Mutating a nanobody against a replicative DNA helicase

The target is a replicative DNA helicase from Gammaproteobacteria, possibly a single domain of it: MKAPLYTDILAICQEIANASNTDNDELRLASCKKLQVLCATNQDSPKDHPLQWEALADFTEDGEQAMDIYEVALATAEKLALPVFTASAYLAMALRQVEFEEKEQALIFANKANDVAQSIESEELKTEITELLSQLTQE

The starting binder is this nanobody, numbered sequentially along its chain: QVQLQESGGGLVQAGGSLRLSCAASGSPISYTDPTWYRQAPGKQREWVATMNKFGELAYASSVEGRFTLSRDNAKNTVYLQMNSLKPEDTAVYYCNLLRRTKLYWGQGTQVTVSS

The two are predicted to dock like this:
């Protein structure tokens, strides 16, 4: 279950987030490119893992591209039998659909996350999923 | 909203120990990757240690073997145990959490190691 590139991925993600906070578009775009390259060069290798694909998708602004990358995260999680990451990727997809004001799609993905979450032990991830479902089904 | 509060800093003689705490609210620590950084006056912020969401640990080479991360999920708190402290460890220590694309920082706690 280890993610061999985890520390590298986290460092790049923090760099992107800091660049966004300081309105440094040049650094933000360069850091996003580093993340994309790191994921692509390690795809289908022993260092591949759903975590880096989900991170890349989270930082991908174009919604259709982001969804395509989340599908890579899902495929990787299934290949490695990592259901916690399957649930995490579906939750991320639901949150992106909320961001795009696509409530029906968000609800579909949130329900998929919830279905997978029935078999995982992460109470914290389960709570986040059920909180999103509650928000999507009210008002 | 995610909020972080560091504590446990202070003045200690070289060779001594301190335990820093980073208490989180608004997000369980198990959804995030608690990370410690430090910043000495006039220097850039330097990565110290990270605990990922699976409990796996990574340390900067300058602190490996001397610093130990741990967490207490019931208190929603991560700890940095700092042993064999050196004057070079003097800095403000910050914790942060990355949740999705948002990065949250604490205000920092001062650690001063006298020779």
């Amino acid at each position: 279950m280890k993610a061999p590139l985890y520390t590298d991925i986290l460092a790049i993600c923090q760099e992107i987030a800091n660049a966004s906070n300081t309105d440094n578009d040049e650094l933000r775009l360069a850091s996003c490119k580093k993340l994309q390259v790191l994921c692509a060069t390690n795809q289908d290798s022993p260092k591949d893992h759903p975590l880096q694909w989900e991170a890349l998708a989270d930082f991908t602004e174009d919604g259709e591209q982001a969804m395509d990358i989340y599908e890579v995260a899902l495929a990787t999680a299934e290949k490695l039998a990592l259901p916690v990451f399957t649930a995490s990727a579906y939750l991320a997809m639901a949150l992106r659909q909320v961001e795009f004001e696509e409530k029906e799609q968000a609800l579909i993905f949130a329900n998929k996350a919830n279905d997978v979450a029935q078999s995982i032990e992460s109470e914290e991830l389960k709570t986040e999923i059920t909180e999103l479902l509650s928000q999507l089904t009210q008002e | 909203q995610v909020q972080l509060q560091e504590s446990g800093g202070g003045l200690v003689q070289a060779g001594g120990s301190l335990r820093l705490s980073c208490a989180a609210s608004g997000s369980p620590i198990s959804y995030t990757d608690p990370t410690w950084y430090r910043q000495a006056p006039g220097k850039q912020r330097e990565w110290v240690a990270t605990m990922n969401k699976f409990g796996e640990l990574a340390y900067a080479s300058s602190v490996e073997g001397r610093f130990t991360l741990s967490r207490d999920n019931a208190k929603n708190t991560v700890y940095l145990q700092m042993n064999s402290l050196k004057p070079e460890d003097t800095a403000v220590y910050y914790c942060n959490l990355l949740r999705r694309t948002k990065l949250y920082w604490g205000q920092g706690t001062q650690v001063t190691v006298s020779s």

All structures and binding effects here are computed rather than measured, and may be mistaken.

Q: With the starting nanobody as the reference, what does the mutation L98S mean for binding?

A: Greatly reduced binding is predicted. The binder's L98, in CDR3, rests against target C13. Serine is smaller and polar, so it probably gives up a hydrophobic contact, and the mutant cannot be placed on the target with confidence.

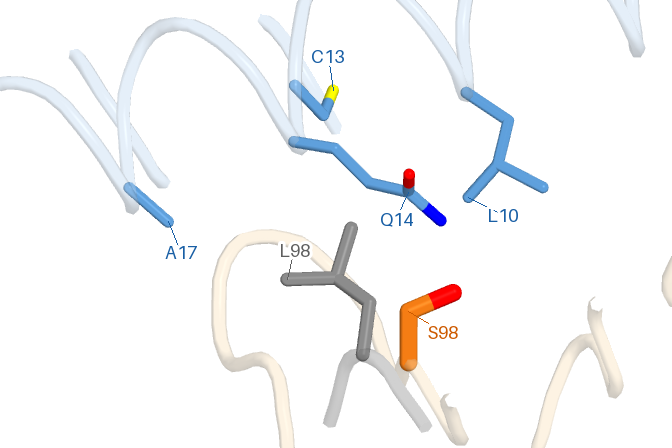
L98S is overlaid on the reference pose, with the old side chain gray, the new one orange and target L10, C13, Q14 and A17 blue. Each close-up shows one of several predicted models, with close polar atoms joined by dashes; the text follows the consensus of the predictions, so the two can differ.

Q: Is binding lower or higher after R100K?

A: Neither; it is predicted to be essentially the same. The CDR3 arginine forms a salt bridge with target E54 and lies against L95. Lysine pairs with both E54 and D58 but leaves L95, while binder Y37 stops packing against target Q14. Either positive side chain seems to suit this acidic patch, and R100 stays.

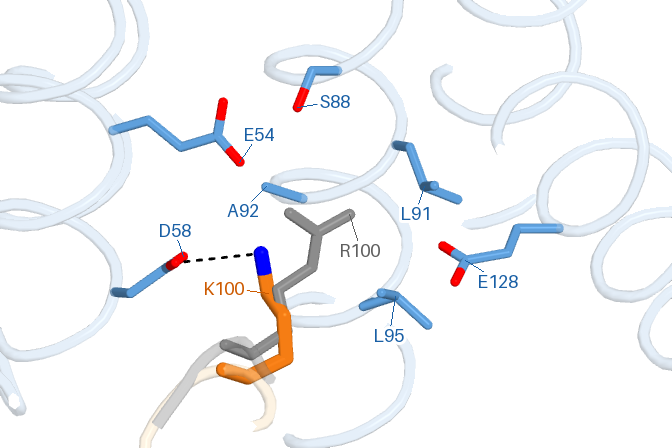
R100K is shown with target residues including E54, D58 and L95.

Q: Would Y31S+N96D+L103M hurt the binder's grip?

A: Yes, it is expected to weaken binding greatly. Serine loses the tyrosine's contacts with target E124, L125 and E128, and aspartate loses the asparagine's hydrogen bond to target Q14. Methionine still touches Q14, exchanging contact with N18 for a backbone hydrogen bond to N21. No single mutation can be assigned the blame.

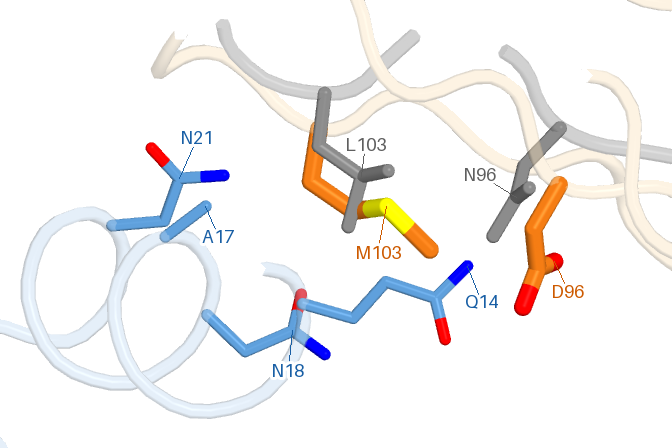
L103M and N96D are shown with target Q14, A17, N18 and N21.

Q: Would T101L bind more weakly than the reference, or more strongly?

A: Much more weakly, by prediction. The CDR3 threonine sits against target D58 and F59, and with leucine no reliable pose emerges. A larger, wholly nonpolar side chain may fit poorly beside the aspartate.

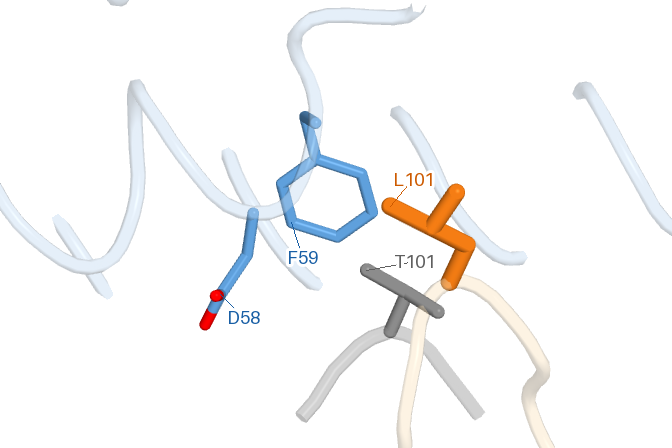
T101L is shown with target D58 and F59.

Q: Briefly, what does D33V do to binding?

A: It greatly improves predicted binding. The CDR1 aspartate hydrogen-bonds to target Y6 and touches L10; valine keeps only the L10 contact, plausibly a more comfortable one for an uncharged side chain. Elsewhere, binder R100 gains a salt bridge to target E99, though it also nears the positive target R96, so the benefit may be partly indirect. This mutant becomes the reference.

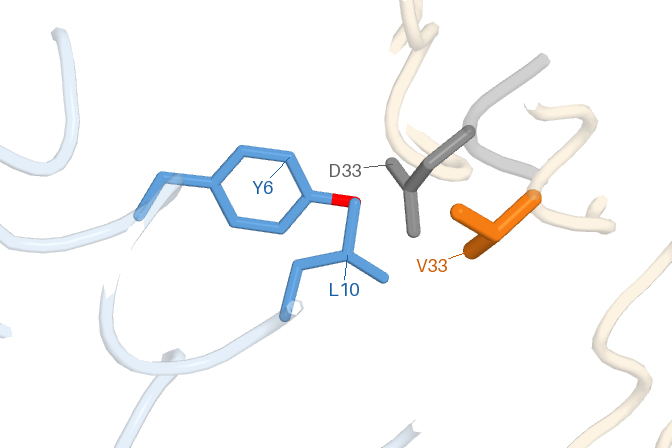
D33V is shown with target Y6 and L10.

Q: What is the consequence of L103Y for binding?

A: Sharply reduced binding is predicted. In the reference, this CDR3 leucine lies on target Q14 and A17 and makes a backbone hydrogen bond to N21. The mutant has no dependable pose, perhaps because a rigid aromatic ring is too bulky against that helix.

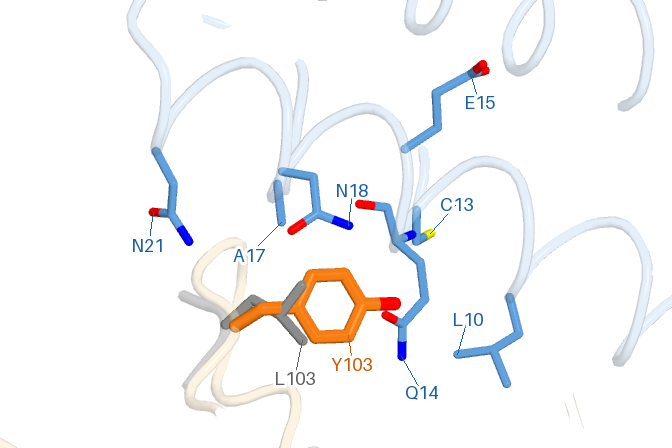
L103Y is overlaid on the reference pose near target Q14, A17, N18 and N21.

Q: Does binding fall or rise with E56M?

A: Neither; the prediction is about level. The CDR2 glutamate contacts target K2, whereas methionine only grazes A3. Binder T50 picks up target Y6, but the exchange brings no clear advantage, and the reference keeps E56.

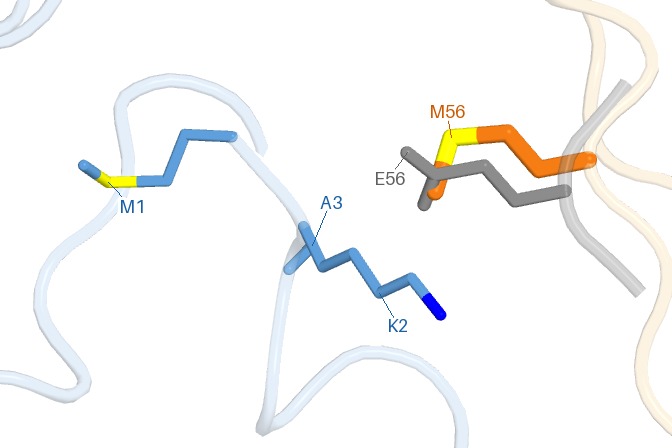
E56M is shown with target M1, K2 and A3.

Q: Would G55R loosen the binder's hold?

A: No, it is predicted to improve it. Glycine at this CDR2 position makes no lasting contact, while arginine reaches target E124 and forms a salt bridge. Adding a complementary charge without removing an existing side chain probably explains the gain. The reference now carries D33V+G55R.

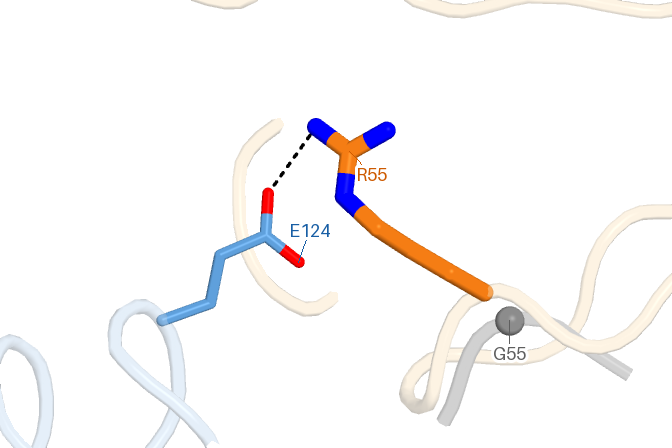
G55R is shown with target E124.

Q: Would P34I be a weaker or a stronger binder than the reference?

A: Probably neither; the two are computed to be roughly equal. Neither proline nor isoleucine at this CDR1 position steadily touches the target. Binder Y31 gains a backbone hydrogen bond to target E124 without evident benefit, and P34 stays.

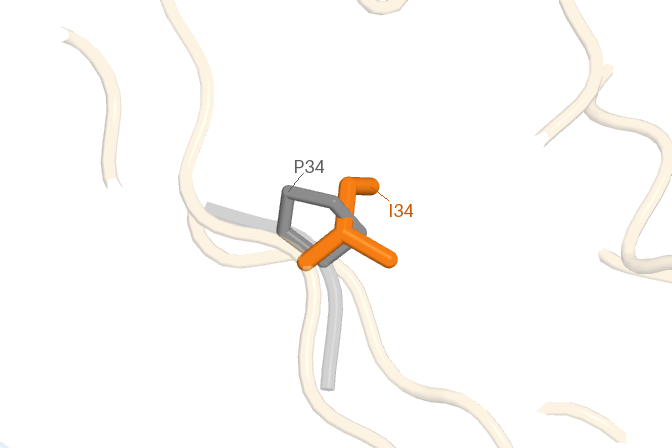
P34I is shown with no target residue close enough to draw.

Q: In short, how does E56M affect binding now that R55 is present?

A: It has no appreciable predicted effect. Glutamate here touches target M1, while methionine settles against Y6 with a backbone hydrogen bond. Binder N52 also gains a backbone hydrogen bond to that tyrosine, and binder A58 leans on it. However, binder W47 moves from target T7 to L10, binder V33 leaves L10, and binder L103 leaves target Q14. Gains and losses may cancel, and the mutation is not kept.

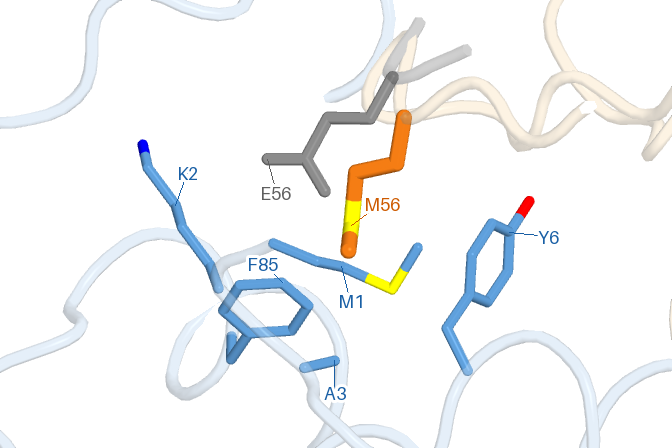
E56M is shown with target M1, K2, A3, Y6 and F85.

Q: How would you sum up the effect of Y31D+E56G+L103T?

A: Predicted binding is greatly reduced, with no trustworthy pose. In the reference, binder Y31 hydrogen-bonds to target S88 and lies against E124, L125 and E128; binder E56 touches target M1, and binder L103 meets target Q14, A17 and N21. All three side chains shrink, and aspartate could be repelled by the two target glutamates, but the effects cannot be separated.

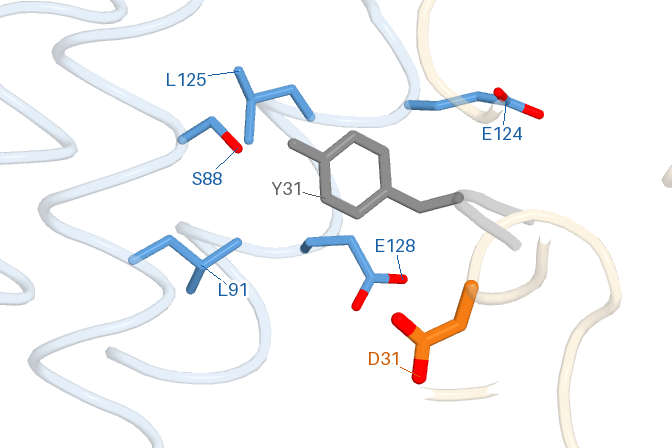
Y31D is overlaid on the reference pose near target S88, L91, E124, L125 and E128.

Q: Is binding lower or higher after V33D+E56M+R99K?

A: Higher, according to the prediction. Binder position 56 again trades target M1 for packing and a backbone hydrogen bond at Y6, joined by binder N52 and A58. Yet the restored aspartate lacks valine's contact with target L10, and lysine loses the arginine's salt bridge to target E128. Binder S30 and R71 also let go of target E124, and binder W47 of target T7.

The contacts do not fully explain the gain: E56M alone was neutral, and valine earlier outperformed aspartate. The mutations may depend on their surroundings, and all three enter the reference together.

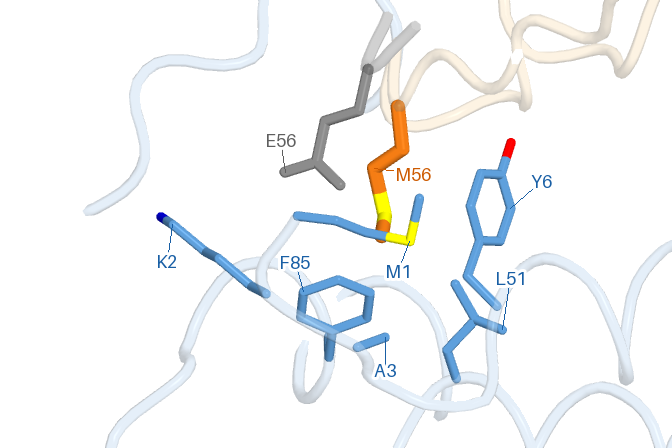
E56M is shown with target residues including M1, Y6, L51 and F85.

Q: Would L98A hurt the binder's grip?

A: Yes, predicted binding weakens greatly. The leucine only brushes target C13, Q14 and A17 in this reference, yet the alanine mutant cannot be confidently positioned. Such light contacts hardly account for the loss; leucine may also fill space or support the shape of CDR3.

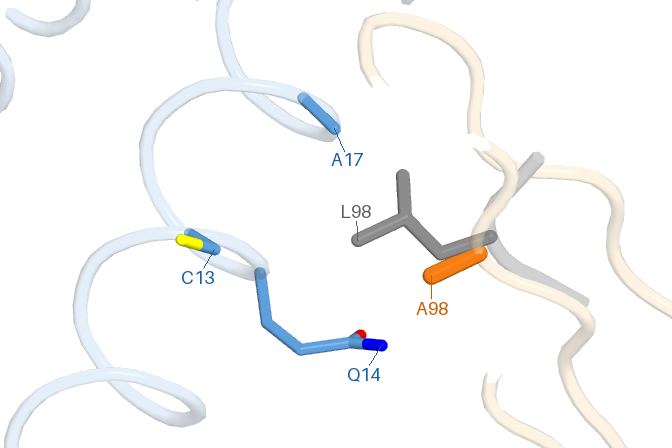
L98A is overlaid on the reference pose near target C13, Q14 and A17.

Q: Would M56E bind more weakly or more strongly than the reference?

A: More weakly, the prediction says. Glutamate gives up methionine's packing and backbone hydrogen bond at target Y6 and merely skims M1 and K2. Binder N52 loses its backbone bond to Y6 too. New contacts from binder W47, T50 and L103 to target T7, Y6 and Q14, respectively, apparently fail to compensate. This isolated reversal supports methionine in the present setting, and it stays.

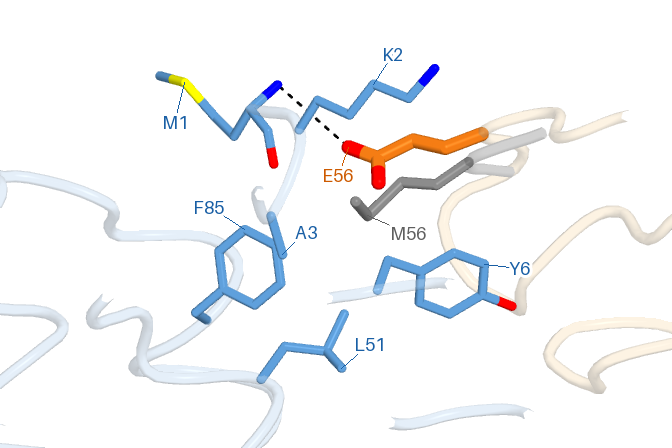
M56E is shown with target residues including M1, K2 and Y6.

Q: Briefly, what does L57F+R100H+T101W do to binding?

A: It severely impairs predicted binding. The arginine's salt bridges to target D58 and E99 vanish, and the shorter, mostly neutral histidine scarcely reaches target L95. Tryptophan retains the threonine's contacts with target D58 and F59, while phenylalanine loses the leucine's faint touch on target Y6. Binder N52 and M56 lose their backbone bonds to Y6 as well. Lost charge pairing is a plausible contributor, though this mutant does not isolate it.

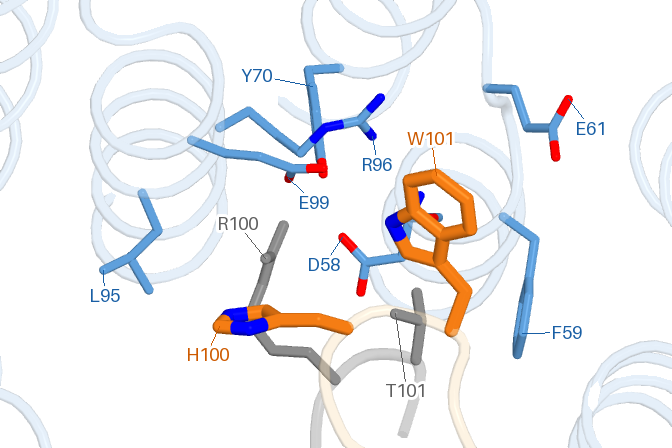
T101W and R100H are shown with target residues including D58, F59, L95 and E99.

Q: What is the consequence of L98S in the current reference?

A: Greatly reduced binding is expected. The leucine's glancing contacts with target C13, Q14 and A17 give way to an uncertain pose. Since alanine fares poorly too, lost bulk seems a likelier cause than serine's polarity alone.

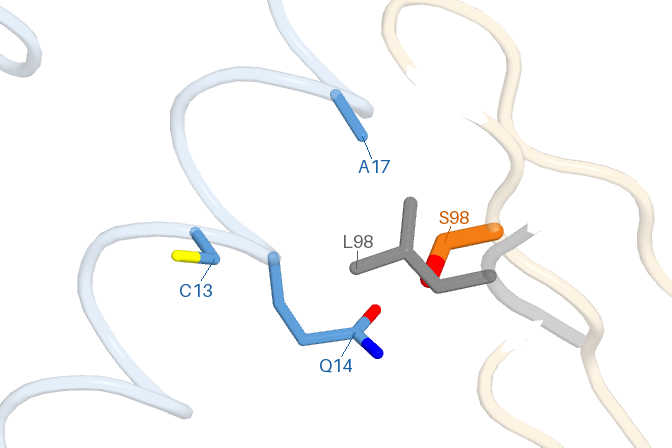
L98S is overlaid on the reference pose near target C13, Q14 and A17.

Q: Does M56W lower binding or raise it?

A: It is predicted to lower it. Tryptophan spreads across target M1, K2, A3, Y6 and F85 but lacks methionine's backbone hydrogen bond to Y6. Despite some gains elsewhere, binder K53 loses its salt bridge to target E54, and binder F54 leaves target L51 and S88. The large ring may make its own contacts at the expense of its CDR2 neighbours.

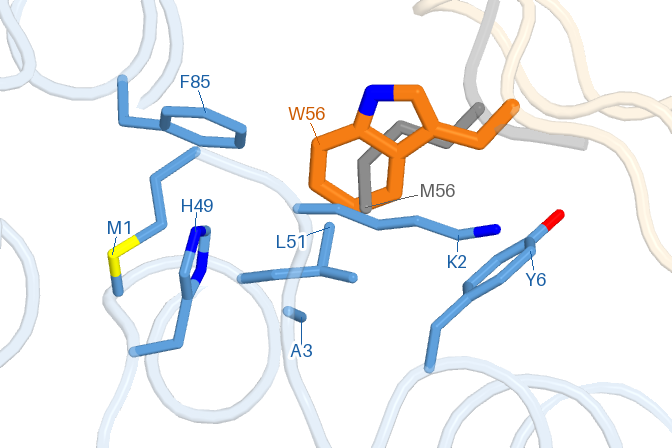
M56W is shown with target residues including M1, K2, A3, Y6 and F85.

Q: Would Y31W+R55N+M56E loosen the binder's hold?

A: Yes, modelled binding is far weaker, and the pose shifts. Tryptophan meets target V84 in place of the tyrosine's partners S88, E124, L125 and E128. Asparagine loses the salt bridge to target E124, and glutamate touches target K2 instead of Y6. Binder D33 regains target Y6 and L10, apparently without making up the difference. M56E is unfavorable alone, but the shares of the other two mutations are unknown.

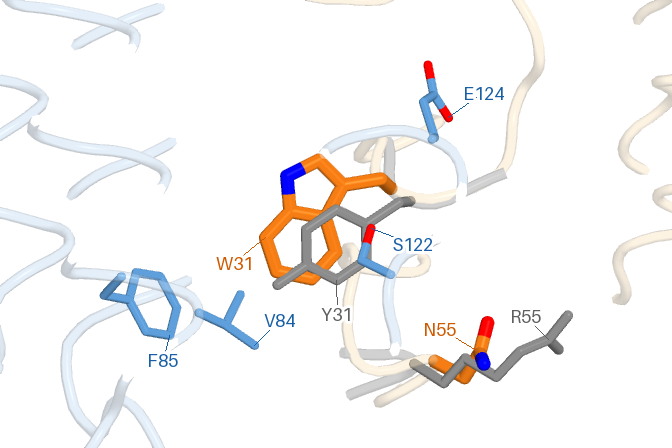
Y31W and R55N are shown near target V84, F85, S122 and E124, with the reference binder overlaid on the new pose.

The best design overall carries G55R+E56M+R99K, with position 33 back at its original aspartate, and is predicted to bind far better than the start, in a confident pose. Its sequence is: QVQLQESGGGLVQAGGSLRLSCAASGSPISYTDPTWYRQAPGKQREWVATMNKFRMLAYASSVEGRFTLSRDNAKNTVYLQMNSLKPEDTAVYYCNLLKRTKLYWGQGTQVTVSS

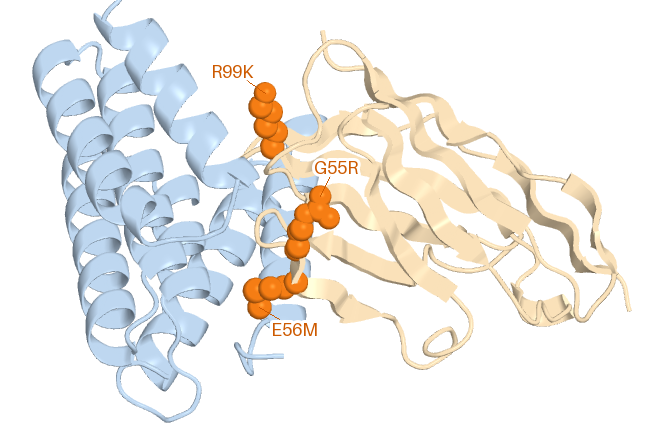
The whole final complex shows the target in pale blue and the binder in pale orange, with side chains that differ from the start as orange spheres.

What, then, does this target want from a binder? The predictions favor positive side chains facing its acidic residues: binder R55 at target E124, binder K53 at target E54, and binder R100 at target D58 and E99. Lysine at position 100 does about as well in the starting design. They also favor keeping binder Y31, which combines a hydrogen bond to target S88 with packing on E124, L125 and E128, although it is only ever changed alongside other residues.

Around target Y6, the predictions favor flexible methionine at binder position 56 over glutamate or tryptophan, at least in the final setting, with binder N52 and A58 sharing the tyrosine. The binder's aromatic F54 covers target L51, V84 and F85, and binder W47 and T50 cover target L10. Farther along that helix, binder Y37 and N96 hydrogen-bond to target Q14, and binder W105 to target N18.

In CDR3, the predictions favor leucine at 98 and 103 and threonine at 101. They argue against shrinking L98, putting tyrosine at 103 or leucine at 101, and combining mutations that strip away salt bridges and hydrogen bonds. They also counsel judging each residue in context, since positions 33 and 56 suggest that its worth can change with the rest of the binder.